# Antibody Fv design against a CENP-V/GFA domain-containing protein

The binder covers a surface of strands and loops near the N-terminus of its target, a CENP-V/GFA domain-containing protein from Gammaproteobacteria. VH lies over a cysteine-containing loop, while VL covers the start of the chain, neighbouring strands and the edge of a helix.

Target sequence: MYQGSCLCGDVQYKVDENITQIECCHCLTCRKAHASAFAMGVTIAKSSFSLIGGAESLKEFESSPGKFRVFCKNCGSHLYAYRVTEPSLIRLRPACLDTDLSSFAVKHIHCENRIVL

Starting design: VH: DVQLQESGPSLVKPSQTLSLTCSVTGDFIIDGMWSWIRKFPGNRLEYMGYVMLFGRTYYNPSLKSRISITRDTSKNQYYLDLNSVTTEDTATYYCANNQLEYWGQGTLVTVSA VL: DIVLTQSPATLSVTPGNSVSLSCRASQSVKRFLHWYQQKSHESPRLLIKYASELMSGIPSRFSGSGSGTDFTLSINSVETEDFGMYFCQQDFGRVQTFGGGTKLEIK

The predicted pose of the binder on its target:
Amino acid sequence: MYQGSCLCGDVQYKVDENITQIECCHCLTCRKAHASAFAMGVTIAKSSFSLIGGAESLKEFESSPGKFRVFCKNCGSHLYAYRVTEPSLIRLRPACLDTDLSSFAVKHIHCENRIVL
Amino acid sequence: DVQLQESGPSLVKPSQTLSLTCSVTGDFIIDGMWSWIRKFPGNRLEYMGYVMLFGRTYYNPSLKSRISITRDTSKNQYYLDLNSVTTEDTATYYCANNQLEYWGQGTLVTVSA
Amino acid sequence: DIVLTQSPATLSVTPGNSVSLSCRASQSVKRFLHWYQQKSHESPRLLIKYASELMSGIPSRFSGSGSGTDFTLSINSVETEDFGMYFCQQDFGRVQTFGGGTKLEIK
Repeated sequence: MYQGSCLCGDVQYKVDENITQIECCHCLTCRKAHASAFAMGVTIAKSSFSLIGGAESLKEFESSPGKFRVFCKNCGSHLYAYRVTEPSLIRLRPACLDTDLSSFAVKHIHCENRIVL
Repeated sequence: DVQLQESGPSLVKPSQTLSLTCSVTGDFIIDGMWSWIRKFPGNRLEYMGYVMLFGRTYYNPSLKSRISITRDTSKNQYYLDLNSVTTEDTATYYCANNQLEYWGQGTLVTVSA
Repeated sequence: DIVLTQSPATLSVTPGNSVSLSCRASQSVKRFLHWYQQKSHESPRLLIKYASELMSGIPSRFSGSGSGTDFTLSINSVETEDFGMYFCQQDFGRVQTFGGGTKLEIK
């Protein structure tokens, strides 16, 4: 059981699925989309995600055919992504969760283009 | 540990503004969501609203025209103002974090002439 | 608003017996349903979060079950310190709401 929000608080959501592993994606698309060394994601069932408020503040960007990245238009926080070919799934951005993330296993993917720090 | 303490007058006259303070220790209020709840005679609880980052608020629609929740991060306090009170606003008022895990002790406010 | 209906309104019990308290939601709150105890002249005390997660420091005789619209708080072998008011609360929606409460009293 989890809850999360964007930076400004307009978008709020609940998640009723156990999360055991998050992925850190180092591909160039994720780096540019998140202005960061990597993007964090976890695939969950869409039915486990409940948007509590702020639907009108969400905006999406089609970063590749059929893949959409959803963010708060007011503060820029990325909330989730989805593919139209997988309508039962979303890729949650766990950095916006209010839960301590240290309990999750971490997997790094697409590291061939990672930023060396 | 987070501790919350309500303070303010225990008696308010009808048509006046009920004003309460919540003092928070053990955590900084700037990044949290901080709530007011009240309990009427007869044990009915009502969620009133919260204040959060940037001073953004959410109010129970039943109170929207009369309620104001504000904060002062330098004093680590947040406040309730309820305008135009009637005897029906007589209740015990609690401050709490928005997850309702930490509660103040409560303060009884009586509205009477 | 999501209405929470608690039953019974009053429950009289002899210490040592077990009881169950009901909370019904007007629409699904999934597992975002929480249980509080409030004794006279005290603040509410969170017992169970997310329908079934017992809070630290709460005796194991307390348990919760349910999801969606129907929820139960169970107290196995009621003790004298358990008498008081019990409230359910939901935070699934942005407007949090409480049930009307169940008074647990000595028979």

All structures and binding outcomes described here are computed predictions, not measurements. Numbering is sequential along each chain and follows no antibody scheme. Binder residues are labelled VH or VL.

At the start, VH Tyr50 hydrogen-bonds to target Gln12, VH Met52 rests on target Gly9, and VH Arg56 forms a salt bridge with target Asp10. VL Arg31, Phe32 and Tyr50 gather around target Met1, and VL Asp91 pairs with target Lys14.

## VL Glu53Ala and VL Arg94Pro

With VL Glu53Ala and VL Arg94Pro, predicted binding is weaker than for the starting design, which is retained. VL Glu53 has no stable contact, whereas VL Arg94 hydrogen-bonds to the backbone of target Asp10. Proline cannot donate that bond and may distort CDR-L3. However, the variant cannot be placed reliably on the target, and the effects of its changes cannot be separated.

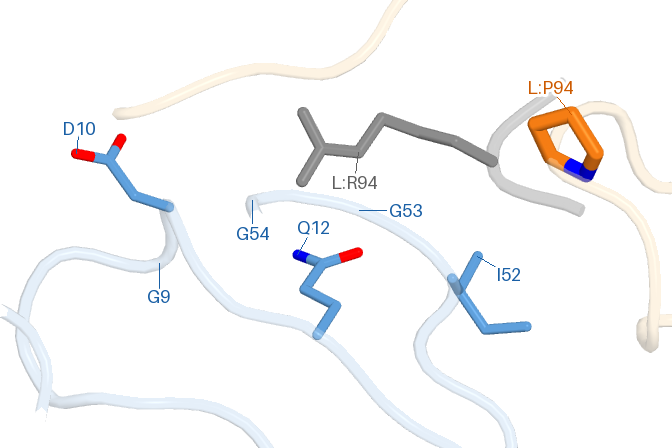
VL Arg94Pro near target Asp10, Gln12 and Ile52, with the old side chain gray, the new one orange and target residues blue. Each close-up shows one of several predicted models, with close polar atoms joined by dashes; the text follows the consensus of the predictions, so the two can differ.

## VH Met33Gln and VL Arg94Glu

Pairing VH Met33Gln with VL Arg94Glu has a negative predicted effect, so the starting design stands. VH Met33 only grazes target Gln12, and the variant's binding geometry is uncertain. Glutamate at VL position 94 would bring negative charge close to target Asp10, a plausible source of repulsion, though the VH change may also contribute.

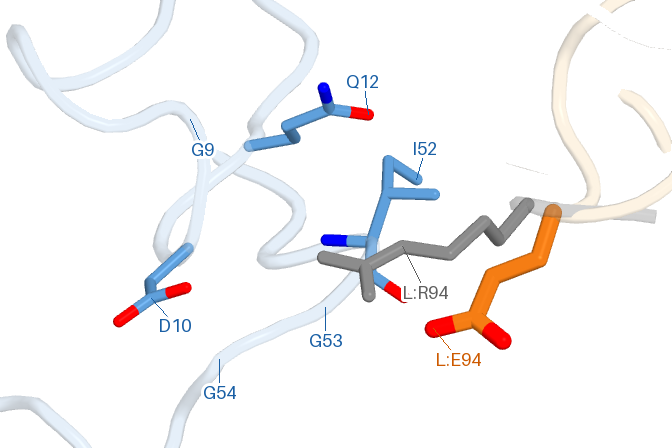
VL Arg94Glu beside target Asp10, Gln12 and Ile52.

## VH Leu53Arg

VH Leu53Arg makes predicted binding much stronger, and this variant becomes the best design so far. The leucine in CDR-H2 scarcely reaches target Leu7. Arginine hydrogen-bonds to target Ser5 and to the backbone of target Cys6 and Leu7. Its length and hydrogen-bond donors appear to suit a loop whose exposed oxygens leucine cannot engage.

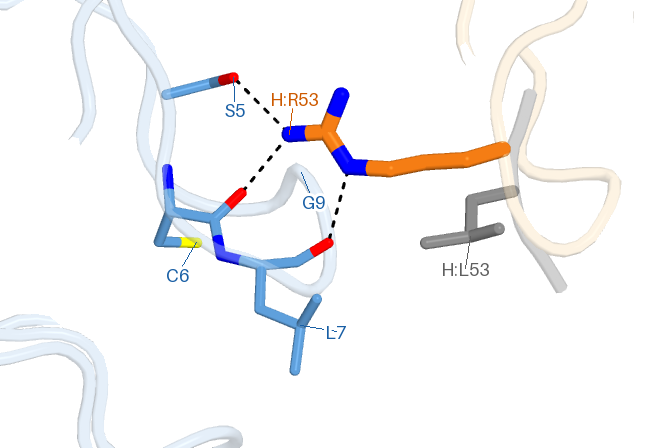
VH Leu53Arg with target Ser5, Cys6 and Leu7.

## VH Arg56Gly and VL Tyr50Leu

The modelled interface deteriorates sharply with VH Arg56Gly and VL Tyr50Leu, and neither is kept. Beforehand, VH Arg56 forms its salt bridge with target Asp10 and VL Tyr50 lies against target Met1. No dependable arrangement emerges afterwards. Losing the charge pair, the aromatic surface or both could account for this.

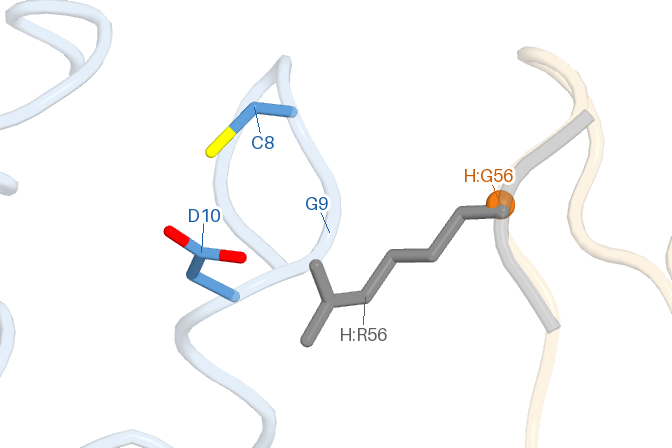
VH Arg56Gly, overlaid on the earlier design's pose, near target Cys8, Gly9 and Asp10.

## VH Asn98Asp and VL Arg31Asp

VH Asn98Asp together with VL Arg31Asp weakens predicted binding, and the pair is dropped. In the best design so far, VL Arg31 contacts target Met1 and forms a salt bridge with target Asp16. Aspartate keeps the methionine contact but loses the bridge, and probably repels its former partner. In CDR-H3, VH position 98 goes from no lasting contact to brushing target Gln3, and its share in the outcome is unknown.

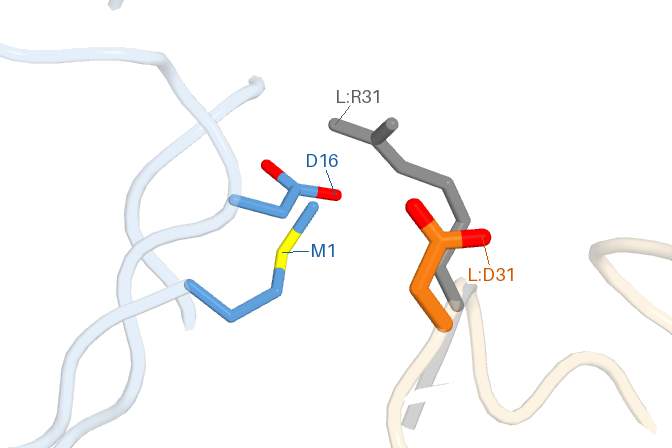
VL Arg31Asp with target Met1 and Asp16.

## VH Tyr50Arg and VL Phe92Leu

For VH Tyr50Arg with VL Phe92Leu, the predicted effect is negative, leaving the best design so far unchanged. The tyrosine's hydrogen bond to target Gln12 gives way to a marginal contact. The smaller leucine only skims target Ser50 and Ile52, which the phenylalanine covers, and VL Arg94 loses touch with target Gly53. New packing by VH Met33 against target Gly9 and Gln12, and by VH Met52 against target Asp10, apparently does not compensate.

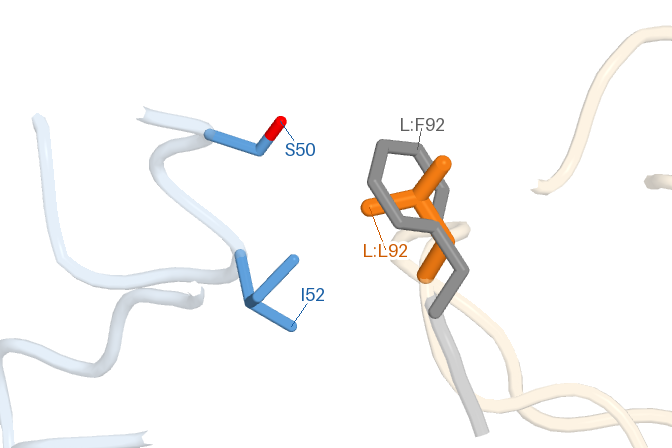
VL Phe92Leu next to target Ser50 and Ile52.

## VL Arg94Leu

VL Arg94Leu leaves predicted binding about the same and is not adopted here. Arginine bonds to the backbone of target Asp10 and touches target Gly53. Leucine instead settles against target Ile52, while VH Arg56 gains a hydrogen bond to the backbone of target Gly9. This looks like an even trade, suggesting that VL position 94 does not require a positive charge.

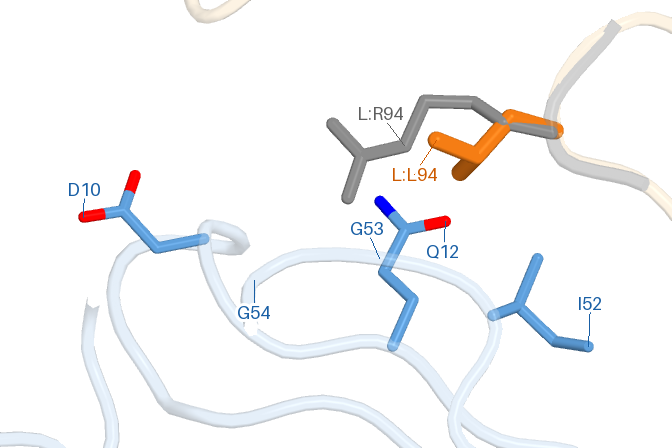
VL Arg94Leu among target Asp10, Ile52 and Gly53.

## VL Phe32His and VL Glu53Phe

Predicted binding is far weaker with VL Phe32His and VL Glu53Phe, so both are discarded. VL Phe32 sits against target Met1 and Lys14, while VL Glu53 lies at the fringe of target Met1. The variant has no trustworthy placement. The smaller, more polar histidine may fit poorly against the methionine and the lysine's hydrocarbon stem, although the bulky CDR-L2 change could also matter.

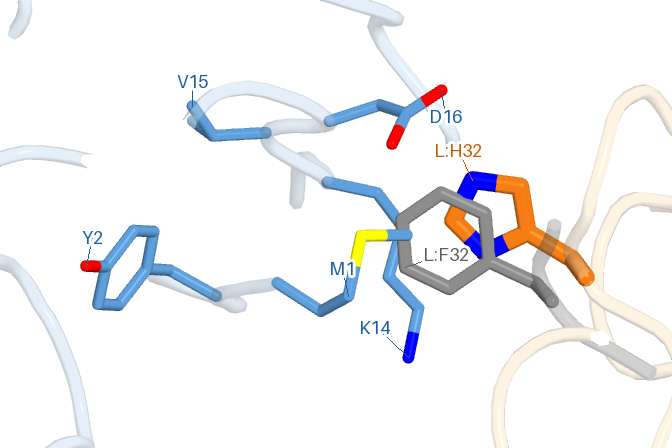
VL Phe32His, superimposed on the earlier design's pose, near target Met1, Lys14 and Asp16.

## VH Phe54Met and VL Leu54Ser

Combining VH Phe54Met with VL Leu54Ser has an essentially neutral predicted effect, and neither carries forward. Methionine contacts target Leu7 as phenylalanine does, which suggests that a ring is unnecessary there. VL position 54 makes no consistent target contact with either side chain.

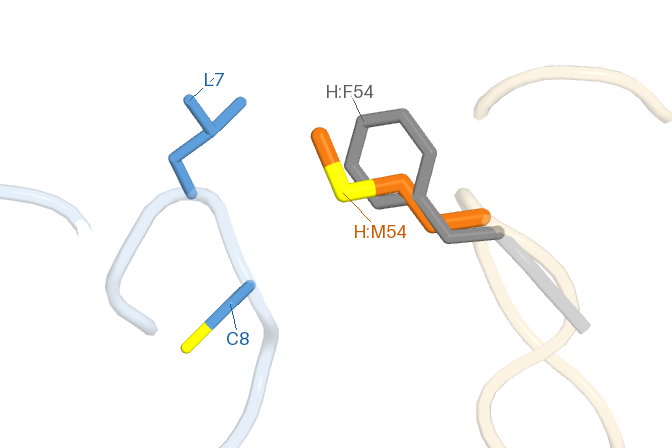
VH Phe54Met beside target Leu7 and Cys8.

## VH Phe54Leu

With VH Phe54Leu alone, the modelled interface holds roughly steady, and the best design so far stays as it is. Leucine preserves the contact with target Leu7. This spot seems to accept hydrophobic side chains of quite different shapes.

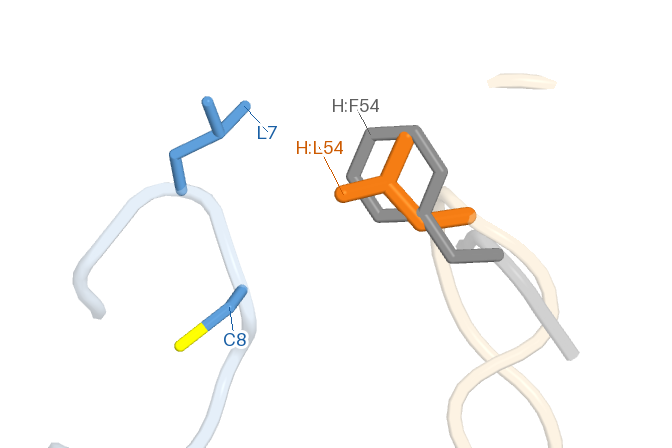
VH Phe54Leu beside target Leu7 and Cys8.

## VL Lys30Leu and VL Arg31Trp

VL Lys30Leu and VL Arg31Trp have a strongly negative predicted effect and are set aside. VL Lys30 hydrogen-bonds to target Ser50 and the backbone of target Ser47, while VL Arg31 touches target Met1 and pairs with target Asp16. The new contacts are uncertain because the variant finds no reliable position. Replacing both positive charges with hydrophobic groups probably mismatches this polar, acidic patch.

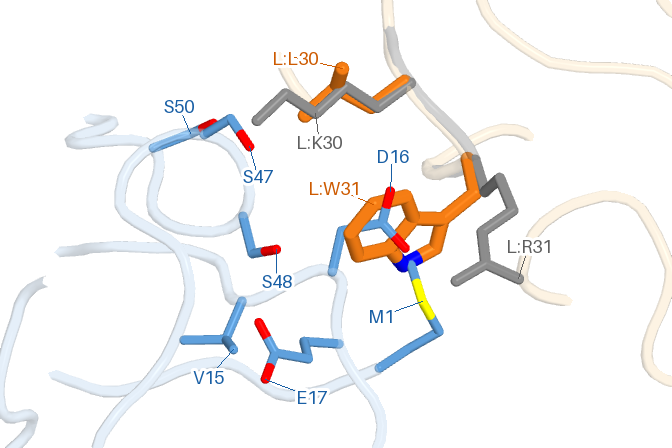
VL Lys30Leu and Arg31Trp, overlaid on the earlier design's pose, with target Met1, Asp16, Ser47 and Ser50.

## VL Gly93Ser and VL Arg94Leu

The modelled interface improves with VL Gly93Ser and VL Arg94Leu, and both join VH Leu53Arg in the best design so far. Leucine again exchanges the arginine's contacts at target Asp10 and Gly53 for packing against target Ile52. The glycine lightly touches that isoleucine, whereas serine has no persistent contact.

Since VL Arg94Leu alone is neutral in the same background, the serine appears to make the difference, by itself or in concert with leucine. Its contacts do not explain why, though replacing a flexible glycine might steady CDR-L3.

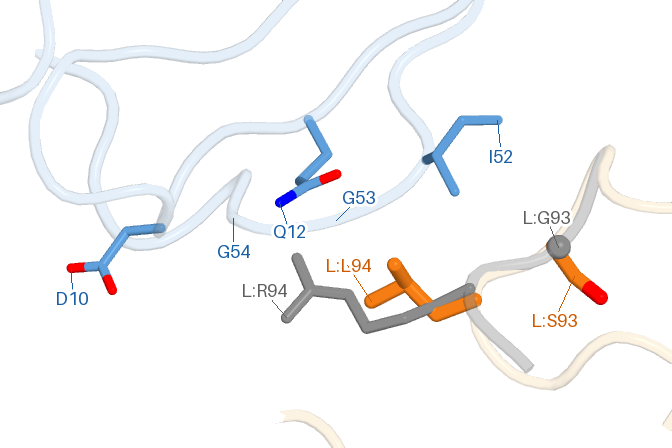
VL Gly93Ser and Arg94Leu near target Asp10, Ile52 and Gly53.

## VL Arg31Ala and VL Phe32Val

Introducing VL Arg31Ala and VL Phe32Val makes predicted binding much weaker, and the variant is not kept. Both original residues lie against target Met1, and VL Phe32 also meets target Lys14 and Asp16. The shorter side chains probably leave this patch uncovered, but the predicted complex is too uncertain to show it.

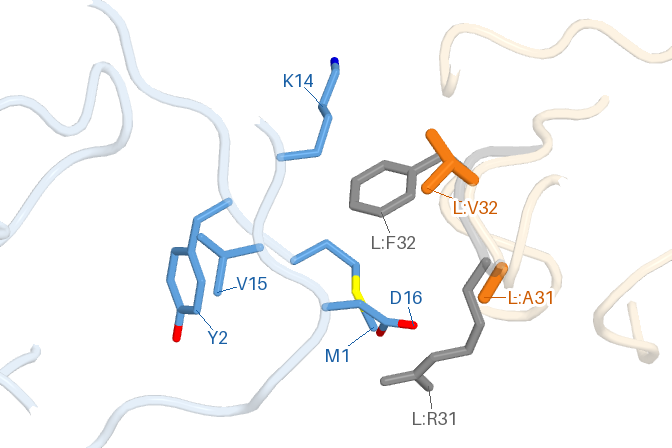
VL Arg31Ala and Phe32Val, superimposed on the earlier design's pose, near target Met1, Lys14 and Asp16.

## VH Phe54Leu and VL Val95Ile

The predicted effect of VH Phe54Leu with VL Val95Ile is positive, making this the best design so far. VH position 54 still contacts target Leu7, and VL position 95 has no stable target contact before or after. The gains lie elsewhere in CDR-H2. VH Arg53 adds packing against target Leu7 and a salt bridge with target Asp98, and VH Tyr58 hydrogen-bonds to the backbone of target Gly9.

A small shift in how the Fv sits could explain this. VH Phe54Leu alone is neutral, but in an earlier background, so the isoleucine cannot take sole credit.

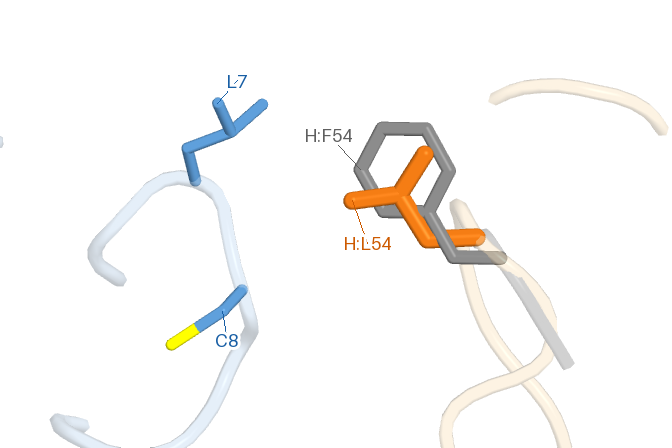
VH Phe54Leu with target Leu7 and Cys8.

## VL Phe32Met

With VL Phe32Met, the modelled interface deteriorates greatly, so phenylalanine stays. Methionine still meets target Met1 and Lys14 but exchanges target Asp16 for Ile52. Elsewhere, VL Arg31 pairs with target Asp16, VL Tyr50 bonds to target Lys14, and VH Leu54 reaches target Cys8.

However, VH Arg53 loses its packing against target Leu7 and its bridge to target Asp98, and VH Tyr58 loses its bond to target Gly9. The rigid phenyl ring may therefore help orient the whole Fv in a way that a flexible side chain cannot.

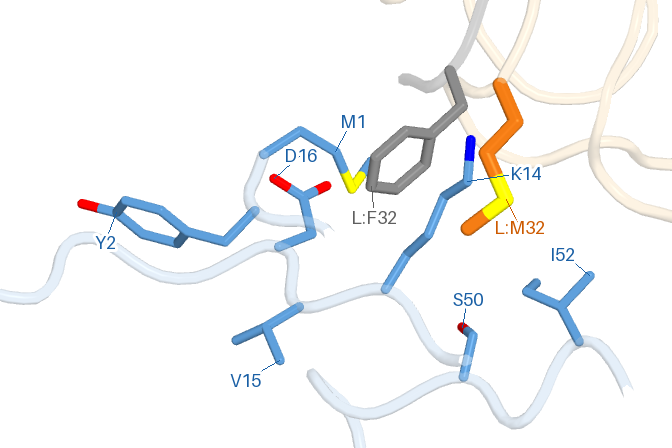
VL Phe32Met among target Met1, Lys14, Asp16 and Ile52.

## VH Leu53Arg and Phe54Leu with VL Gly93Ser, Arg94Leu and Val95Ile

The best design overall carries these five changes. Its predicted binding is much stronger than that of the starting design, and its interface is modelled with confidence.

Final design: VH: DVQLQESGPSLVKPSQTLSLTCSVTGDFIIDGMWSWIRKFPGNRLEYMGYVMRLGRTYYNPSLKSRISITRDTSKNQYYLDLNSVTTEDTATYYCANNQLEYWGQGTLVTVSA VL: DIVLTQSPATLSVTPGNSVSLSCRASQSVKRFLHWYQQKSHESPRLLIKYASELMSGIPSRFSGSGSGTDFTLSINSVETEDFGMYFCQQDFSLIQTFGGGTKLEIK

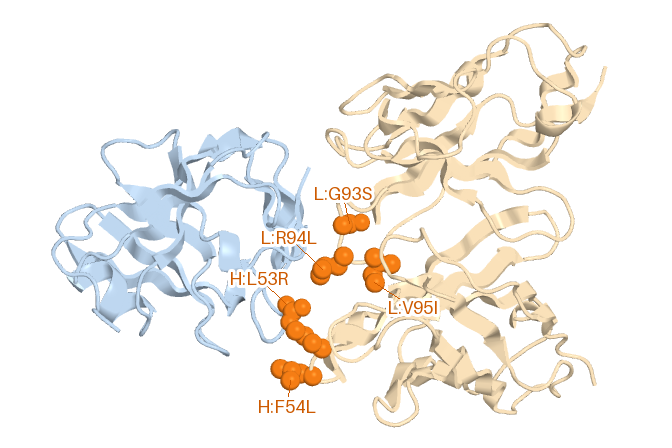
The whole final complex, with the target pale blue, the binder pale orange and side chains that differ from the start as orange spheres.

## What the predictions favor on this target

Along the target loop, the predictions favor hydrogen-bond donors and positive charge. The clearest case is VH Arg53, which reaches target Ser5, the adjoining backbone and target Asp98. VH Arg56 pairs with target Asp10, while VH Tyr50 and Tyr58 bond to target Gln12 and Gly9, respectively. VH position 54 accepts phenylalanine, methionine or leucine against target Leu7.

In VL, the predictions favor Phe32 against target Met1 and Lys14, with basic residues at VL positions 30 and 31 near target Asp16. VL Asp91 supplies a salt bridge to target Lys14, though no variant tests it. VL Phe92 and Leu94 cover the target strand around Ser50 and Ile52, with the leucine favored in company with VL Ser93.

The change most clearly to avoid is replacing VL Phe32, even with methionine. Evidence from paired changes also argues against acidic residues at VL positions 31 and 94, proline at VL position 94, hydrophobic replacements for the basic CDR-L1 pair, and giving up VH Tyr50, VH Arg56, VL Tyr50 or VL Phe92.